# Fitting a nanobody to a LytTR domain, swap by swap

A phenylalanine sits on one strand of the target, the lone aromatic residue in a greasy patch of isoleucine, leucine and valine. Beside that patch lie a lysine-rich N-terminal stretch and the end of a helix. The target is a LytTR family transcriptional regulator DNA-binding domain-containing protein from *Brochothrix thermosphacta*, and the binder is a 123-residue nanobody. All structures and binding effects here are inferred by computation, not observed in experiments.

Target sequence: MSKKIRLPCENILYFEKKRRLVIITTLHEVFSPYLTTTEVLKQLDTSFIQIHRSYIINSRYVINSGNNKVTVTDSHEEIINLPIGRTFQQSVKQKLRRL

Starting nanobody: QLQLVESGGGLVQAGGSLRLSCTASGFSQYMGWFRQGPGKEREFVASITGNTGSTNYADSVKGRFTISRDNAKNTLYLQMNSLKSEDTAVYYCAAVPPGYFYLEFDEDSAAYWGKGTRVTVSS

Computed backbone of the complex, before any changes:
């Protein structure tokens, strides 16, 4: 069995920070490395948006954005609603408007 | 096709300093230096992220070597101070393929390698 050392960014739906772990949800599987939010953001381009202290989403998979949540889907069936943190509302509104 | 060209190697006395350069033909998320000493396997030396400049060092070089990059010139640097004879090696610049989120950076993640530049540290 081979160890995964990298993930295609285009397959990543979102990141969730849980204590010392970052849960990485992709189209195919889920990973839980020990990473900080800072380390995650350092690797990502502007197609990824932090919407909450605990959530970073891939804007490529956003289908809807409301006042306090963003909806992402893998286009196959899964609909995932994620909260927008209060301090992130303005930046999320601006970044998703451009898209 | 990322191309990497190292320069700056040479002969230097123990305790001395040397700066290596690596010119890349394009951007990579992680770049780093590896080295291979006489009769040894290639080993990790240092790495740097392209976006924010986060660095990582092998224990054997911490405090003596400094990695940096100039993104405008696509150039990676390794400043080597307080050189020791065990630093004698061929130093290779390495880079990872773009478009990925890396869980770790090591020799297996690097896909692009320079030809190397020789550093000899005399006592």
């Amino acid at each position: 069995m081979s160890k995964k050392i990298r993930l295609p960014c285009e397959n990543i739906l979102y990141f969730e920070k849980k204590r010392r772990l970052v849960i990485i949800t992709t189209l195919h599987e889920v990973f839980s490395p020990y990473l900080t939010t800072t380390e995650v953001l350092k690797q990502l381009d502007t197609s990824f948006i932090q919407i909450h202290r605990s959530y970073i989403i891939n804007s490529r998979y956003v289908i809807n954005s409301g006042n306090n949540k963003v909806t992402v889907t893998d286009s196959h069936e899964e609909i995932i609603n994620l909260p927008i943190g209060r301090t992130f509302q303005q930046s999320v509104k601006q970044k998703l408007r451009r898209l | 096709q990322l191309q990497l060209v190292e320069s700056g190697g040479g002969l230097v006395q123990a305790g001395g300093s040397l700066r290596l350069s690596c010119t890349a033909s394009g951007f990579s998320q992680y770049m780093g230096w590896f080295r291979q000493g006489p009769g040894k396997e290639r080993e990790f030396v240092a790495s740097i992220t392209g976006n924010t400049g986060s660095t990582n060092y092998a224990d054997s070089v911490k405090g003596r070597f400094t990695i940096s990059r100039d993104n405008a010139k696509n150039t990676l640097y390794l400043q080597m101070n307080s050189l020791k004879s065990e630093d004698t090696a061929v130093y290779y610049c390495a880079a990872v393929p773009p478009g990925y989120f890396y869980l770790e950076f090591d020799e297996d993640s690097a896909a692009y390698w320079g030809k190397g530049t020789r550093v000899t540290v005399s006592s």

Numbering runs sequentially along each chain, with no antibody scheme. At the start, the binder's loop from Gly99 to Glu104 lies along the target's N-terminal stretch, making backbone hydrogen bonds to Ile5, Leu7 and Cys9. Binder Phe101 reaches into the patch around target Phe15, while binder Gln29, Thr52 and Ser54 meet the target's helix at Lys42 and Gln43. A script makes each candidate by swapping binder residues in the running best.

## 1. Glu104Tyr

Binder Glu104 forms a salt bridge with target Lys3 and a backbone hydrogen bond with Ile5. With tyrosine in its place, predicted affinity is about the same, and the starting design remains the running best. Tyrosine rests against target Ile5 but makes neither polar link, which suggests that those links are dispensable in this setting.

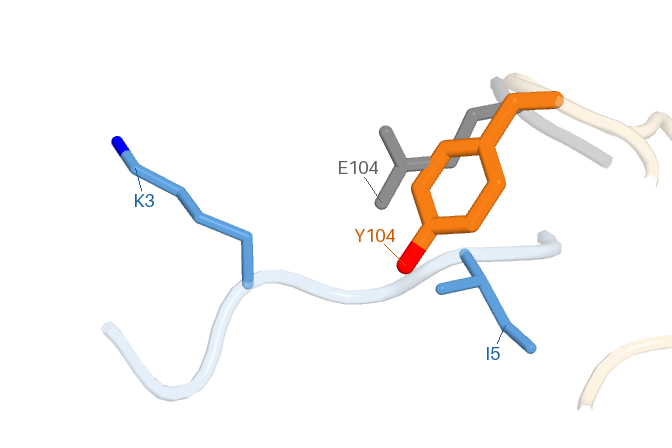
Glu104Tyr, with the old side chain in gray, the new one in orange, and target Lys3 and Ile5 in blue. Dashes in these pictures mark polar contacts in a single prediction; the text goes by what most predictions agree on, which may be fewer bonds.

## 2. Tyr30Trp/Leu103Asp

Binder Tyr30 has no lasting contact with the target, while Leu103 lies against target Ile5, Leu7 and Pro33. The pair is predicted to improve binding and becomes the running best.

Trp30 reaches target Lys42 and Gln43. Asp103 touches target Lys4, Ile5 and Leu35 and hydrogen-bonds to the Ile5 backbone. Binder Thr49 and Asn51 also gain hydrogen bonds to the helix backbone, although Glu104 loses its links to target Lys3 and the Ile5 backbone. A larger ring may cover the helix better, and an acid may suit the nearby lysines, but neither swap can be credited alone.

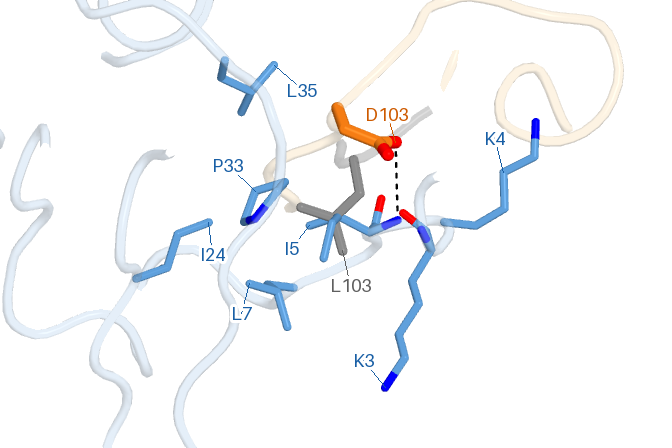
Leu103Asp among target residues including Lys4, Ile5, Leu7, Pro33 and Leu35.

## 3. Thr52Ile

Binder Thr52 leans on target Lys42 and hydrogen-bonds to its backbone. Predicted affinity falls with isoleucine, so threonine stays. The new side chain only grazes Lys42, and binder Asn51 loses its bond to target Gln43. Isoleucine is branched like threonine but has no hydroxyl, making the missing hydrogen bond a likely cause.

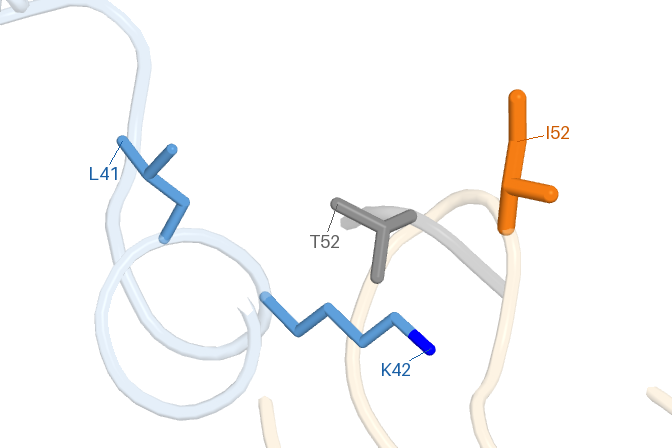
Thr52Ile beside target Leu41 and Lys42.

## 4. Trp30His/Ser54Lys

Binder Trp30 covers target Lys42 and Gln43, and Ser54 touches the same lysine. This candidate is predicted to bind far more weakly and is dropped. It cannot be placed reliably on the target, so its contacts are unknown. A smaller ring or a new positive charge near Lys42 could each be responsible.

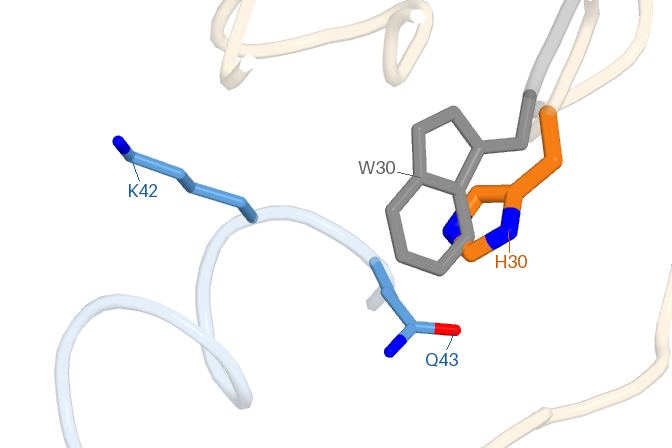
Trp30His with target Lys42 and Gln43.

## 5. Phe101Leu

Binder Phe101 nestles among target Ile5, Ile12, Phe15, Ile24, Leu35, Val40, Gln43 and Leu44. Leucine is computed to be unfavorable and is not kept. It holds the backbone bond to target Leu7 and still touches Ile12, Phe15, Val40 and Gln43, but misses the rest. It probably has suitable chemistry with too little bulk to fill the patch.

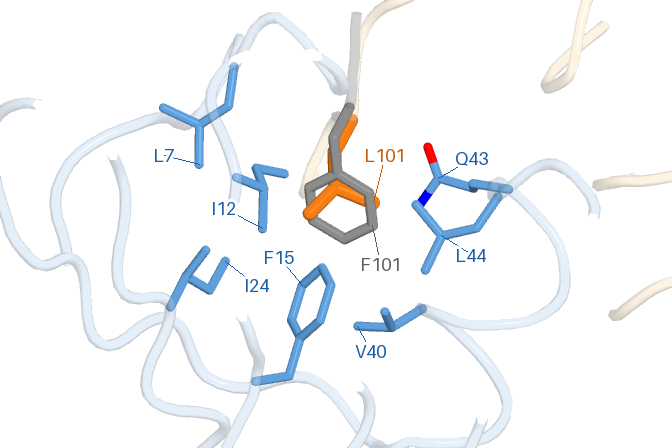
Phe101Leu amid target residues including Ile12, Phe15, Ile24, Val40 and Leu44.

## 6. Gln29Phe

In the running best, binder Gln29 only brushes target Gln43. Predicted affinity falls sharply with phenylalanine, and the swap is discarded. No trustworthy bound arrangement emerges, and the faint original contact does not explain so large an effect.

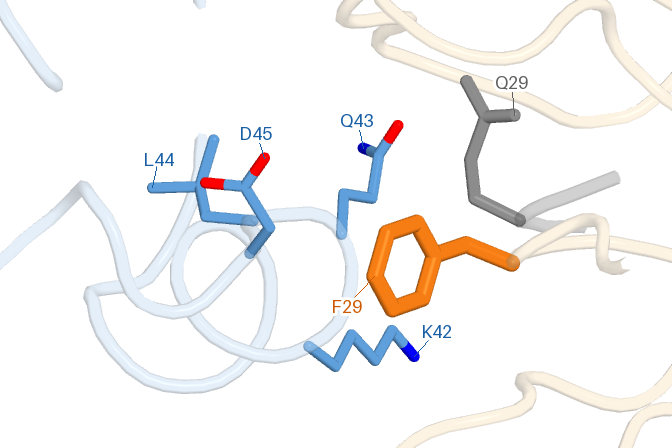
Gln29Phe near target Lys42, Gln43, Leu44 and Asp45.

## 7. Asp108Glu

Binder Asp108 makes a salt bridge with target Lys4. Lengthening it to glutamate is predicted to be helpful, and this candidate takes over as the running best. Glu108 lies against Lys4 without the salt bridge. The extra methylene may give an easier fit while keeping negative charge nearby, though the contacts offer no clear explanation.

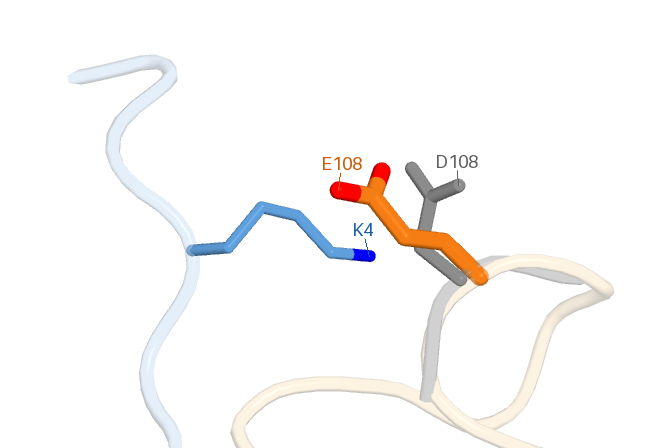
Asp108Glu next to target Lys4.

## 8. Thr52Gln/Phe101Ile

Binder Thr52 bonds to the backbone of target Lys42, and Phe101 spans the hydrophobic patch. Together the swaps are predicted to impair binding severely, and neither is kept. Gln52 touches Lys42 without the hydrogen bond, while Ile101 meets only target Leu7, Cys9, Phe15 and Leu44. Binder Thr49 also loses its bond to the helix. Either swap, or both, could account for the loss.

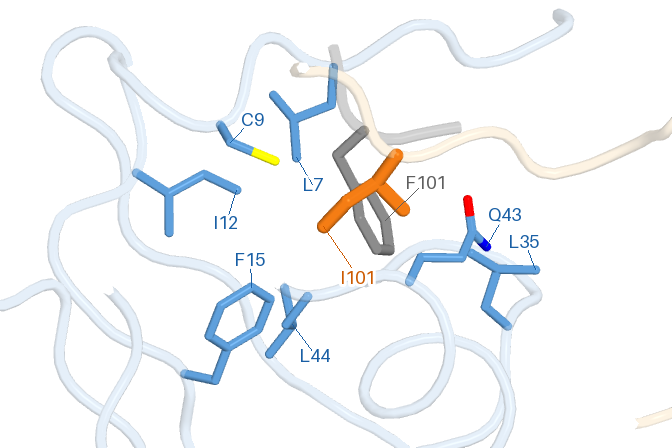
Phe101Ile with target residues including Leu7, Cys9, Phe15 and Leu44.

## 9. Asn51Gly/Glu108Asp

Binder Asn51 bonds to the backbone of target Gln43 and touches Leu44 and Asp45, while Glu108 rests on target Lys4. Predicted affinity falls steeply, leaving the running best unchanged.

Gly51 scarcely reaches target Lys42, and binder Thr49 and Thr52 both lose their bonds to its backbone. Asp108 regains its salt bridge. Undoing candidate 7 probably costs something, and glycine may also loosen the loop that holds the helix.

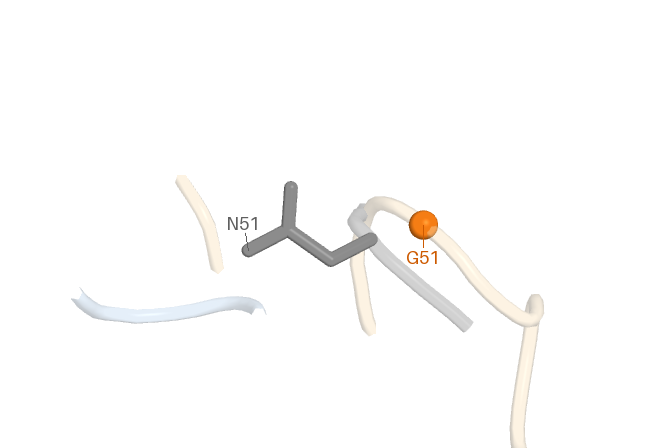
Asn51Gly, with the old binder laid onto the new pose and no target residue close enough to draw.

## 10. Thr49Asn

Binder Thr49 sits against target Lys42 and Gln43 and hydrogen-bonds to the Lys42 backbone. Asparagine is predicted to be very harmful, so Thr49 stays. Asn49 makes only glancing contact, without the bond, and binder Asn51 slips off target Leu44. Polarity alone seems insufficient here: the bonding group probably has to sit where threonine holds its hydroxyl.

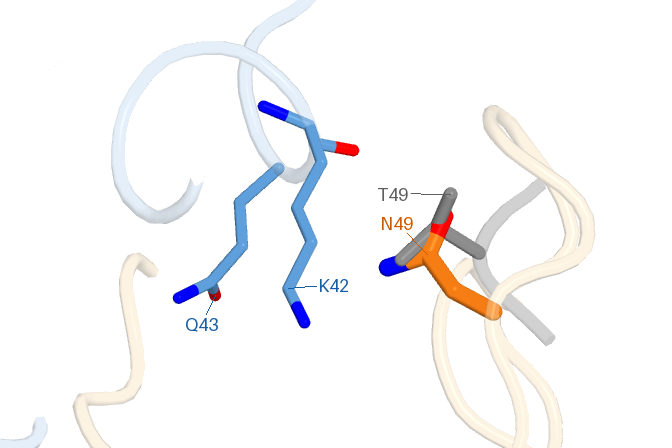
Thr49Asn beside target Lys42 and Gln43.

## 11. Tyr100Trp/Glu108Trp

Binder Tyr100 lies across target Arg6, Leu7 and Pro8, and Glu108 touches target Lys4. The double swap is computed to be strongly unfavorable and is set aside.

Trp100 keeps the same partners, Trp108 spreads over target Lys4, Ile5 and Arg6, and binder Tyr102 gains a hydrogen bond to Arg6. These added contacts do not explain the result. Crowding is one possibility, as is the loss of an acid beside a basic stretch.

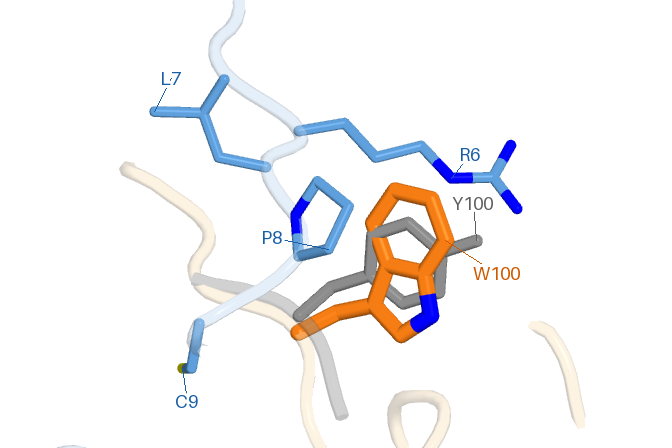
Tyr100Trp along target Arg6, Leu7, Pro8 and Cys9.

## 12. Glu104Val

Binder Glu104 now forms a salt bridge with target Lys4. The valine candidate is predicted to bind more weakly and is not carried forward. Val104 finds no stable partner, although binder Glu108 picks up a bridge to Lys4.

Tyrosine was predicted to be harmless here in candidate 1, so charge may not be the whole story. Tyrosine kept contact with the target, and the glutamate it replaced had different partners.

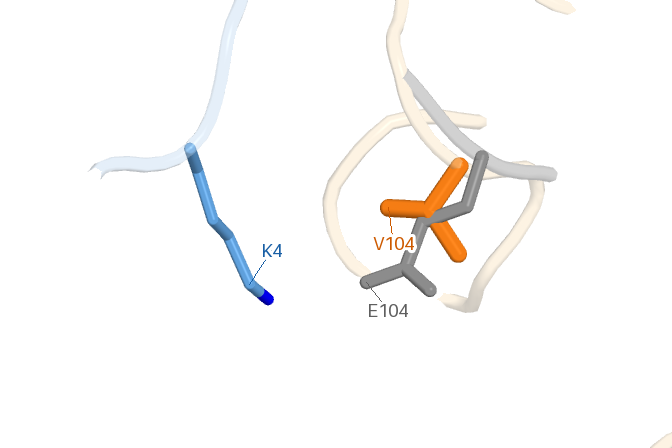
Glu104Val near target Lys4.

## 13. Thr49Glu

Binder Thr49 holds the backbone of target Lys42 and touches Gln43. With glutamate, predicted affinity falls a long way, and the running best stands. Glu49 merely skims Lys42 and forms no salt bridge, while binder Trp30 and Asn51 lose their hold on target Gln43. An opposite charge apparently cannot replace a short side chain that donates a hydrogen bond.

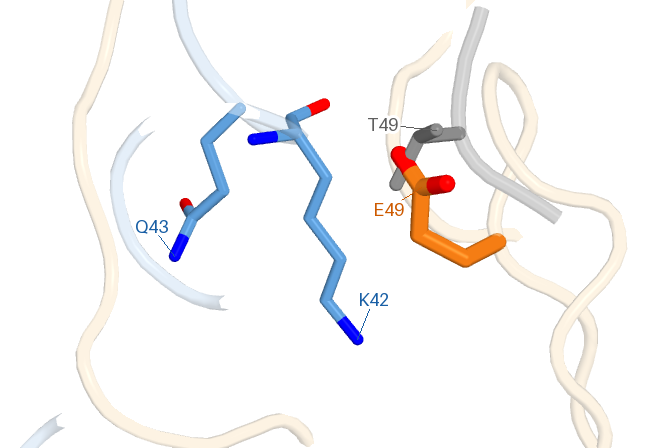
Thr49Glu with target Lys42 and Gln43.

## 14. Pro97Arg

Binder Pro97 makes only faint contact with target Arg6. Predicted affinity rises with arginine, giving a new running best. Arg97 puts its positive charge close to that of Arg6, which would ordinarily repel, and binder Asn51 loses its bond to target Gln43. The contacts do not account for the gain. Removing proline's backbone constraint might help the loop settle, but that is conjecture.

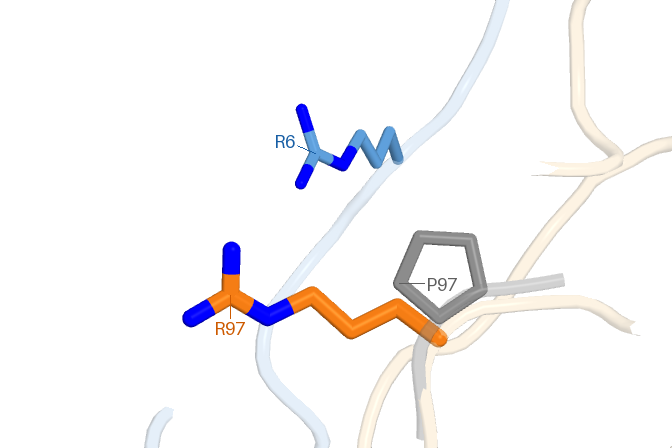
Pro97Arg beside target Arg6.

## 15. Thr49Trp

Binder Thr49 still touches target Lys42 and bonds to its backbone. Tryptophan is predicted to impair binding greatly and is rejected. Its ring contacts Lys42 and Gln43 but makes no such bond. Binder Trp30 loses target Lys42, and binder Asn51 loses target Leu44 and Asp45, so the bulk probably displaces its neighbors as well.

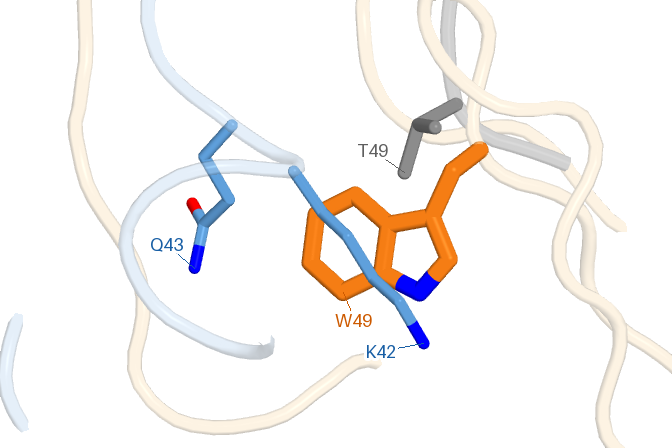
Thr49Trp next to target Lys42 and Gln43.

## 16. Phe101Val

The ring of binder Phe101 reaches from the target's strands across to its helix. With valine, the nanobody is predicted to bind far more weakly, and phenylalanine stays. Val101 preserves the backbone bond to target Leu7, but within the patch it touches only Ile12. The predicted loss exceeds leucine's, as expected if this position depends on filling space.

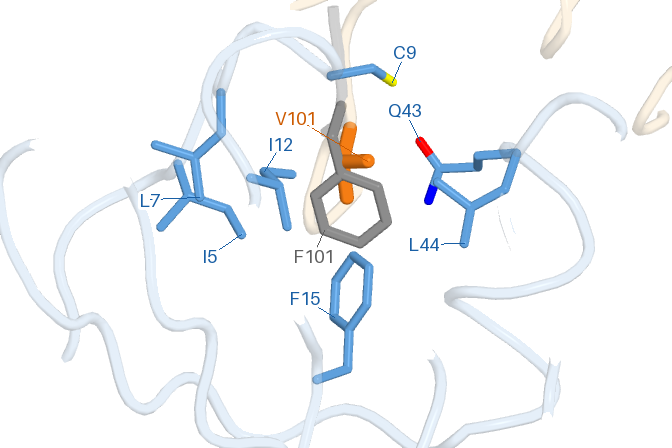
Phe101Val among target residues including Leu7, Ile12, Phe15 and Leu44.

## 17. Thr49Ser/Phe101Val

Binder Thr49 bonds to target Lys42, and Phe101 occupies the patch around target Phe15. This combination is computed to be highly unfavorable and is dropped. Val101 again reaches only Ile12 in the patch, while Ser49 hardly meets Lys42 and makes no bond despite its hydroxyl. Threonine's methyl may help orient that group, but valine alone already brings a large predicted loss, so serine's own effect is unknown.

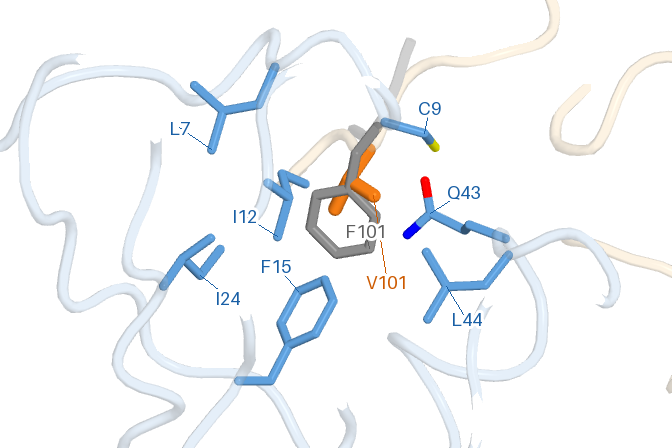
Phe101Val with target residues including Ile12, Phe15, Ile24 and Gln43.

## 18. Trp30Gln/Asn51Met

Binder Trp30 lies over target Lys42 and Gln43. Binder Asn51 touches target Leu44 and Asp45, now bonding to the Leu44 backbone. The swaps are predicted to be very harmful, and neither is adopted.

Gln30 hydrogen-bonds to Gln43, but Met51 has no consistent contact, and binder Thr49 and Thr52 lose their bonds to Lys42. The residues around the helix seem to depend on one another, though the two swaps' effects cannot be separated.

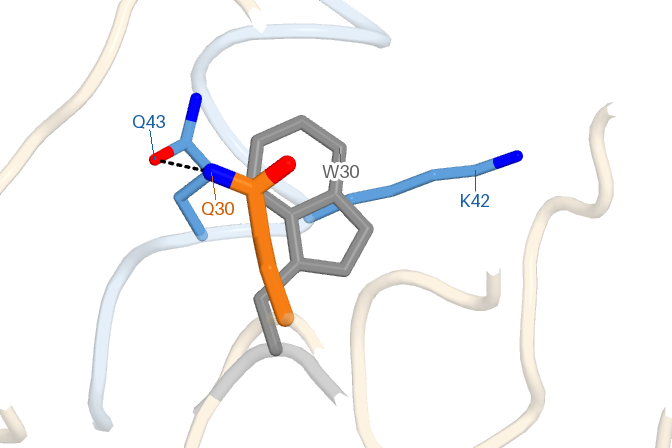
Trp30Gln beside target Lys42 and Gln43.

## 19. Phe101Gln

Binder Phe101 is surrounded mostly by the target's nonpolar side chains, with its backbone bonded to Leu7. Predicted affinity falls drastically with glutamine, and the running best is retained. The candidate has no dependable placement on the target. A likely reason is that a polar amide gives up water to enter the patch and finds few bonding partners there.

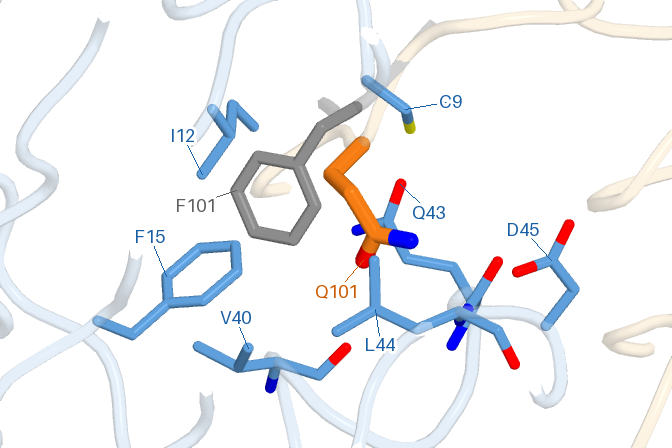
Phe101Gln laid onto the earlier design's pose, with target residues including Ile12, Phe15, Val40 and Leu44.

## The overall best design

Candidate 14 is the overall best, carrying Tyr30Trp/Pro97Arg/Leu103Asp/Asp108Glu. It is predicted to bind far more tightly than the starting nanobody, and its interface is modelled with confidence.

Final nanobody: QLQLVESGGGLVQAGGSLRLSCTASGFSQWMGWFRQGPGKEREFVASITGNTGSTNYADSVKGRFTISRDNAKNTLYLQMNSLKSEDTAVYYCAAVRPGYFYDEFDEESAAYWGKGTRVTVSS

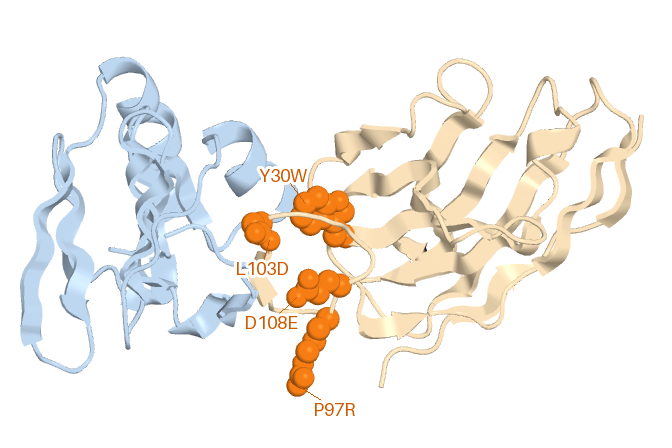
The whole final complex, with the target in pale blue, the binder in pale orange, and side chains that differ from the start as orange spheres.

## What this target wants from a binder

The predictions favor a large hydrophobic ring at binder position 101, filling the patch around target Phe15. Phenylalanine outperforms every replacement tried. Backbone bonds from binder Gly99 and Phe101 to target Cys9 and Leu7 hold the loop alongside, with binder Tyr100 and Tyr102 against target Arg6.

At the end of the target's helix, they favor compact polar side chains that bond to the backbone: binder Thr49 and Thr52 to target Lys42, and binder Asn51 to target Leu44. Binder Trp30 adds a broad ring over the helix, though it arrived together with Asp103 and its own share is unknown.

Around target Lys4, the favored binder surface is acidic, with salt bridges from Asp103, Glu104 and Asp106, and glutamate preferred to aspartate at 108. Arginine is also preferred to proline at binder position 97, for unclear reasons.

The predictions argue against smaller or polar residues at binder position 101, longer or bulkier ones at 49, isoleucine at 52, valine at 104 and phenylalanine at 29. They also caution against counting on extra contact alone, since tryptophans at 100 and 108 together touch more of the target yet sharply lower predicted affinity.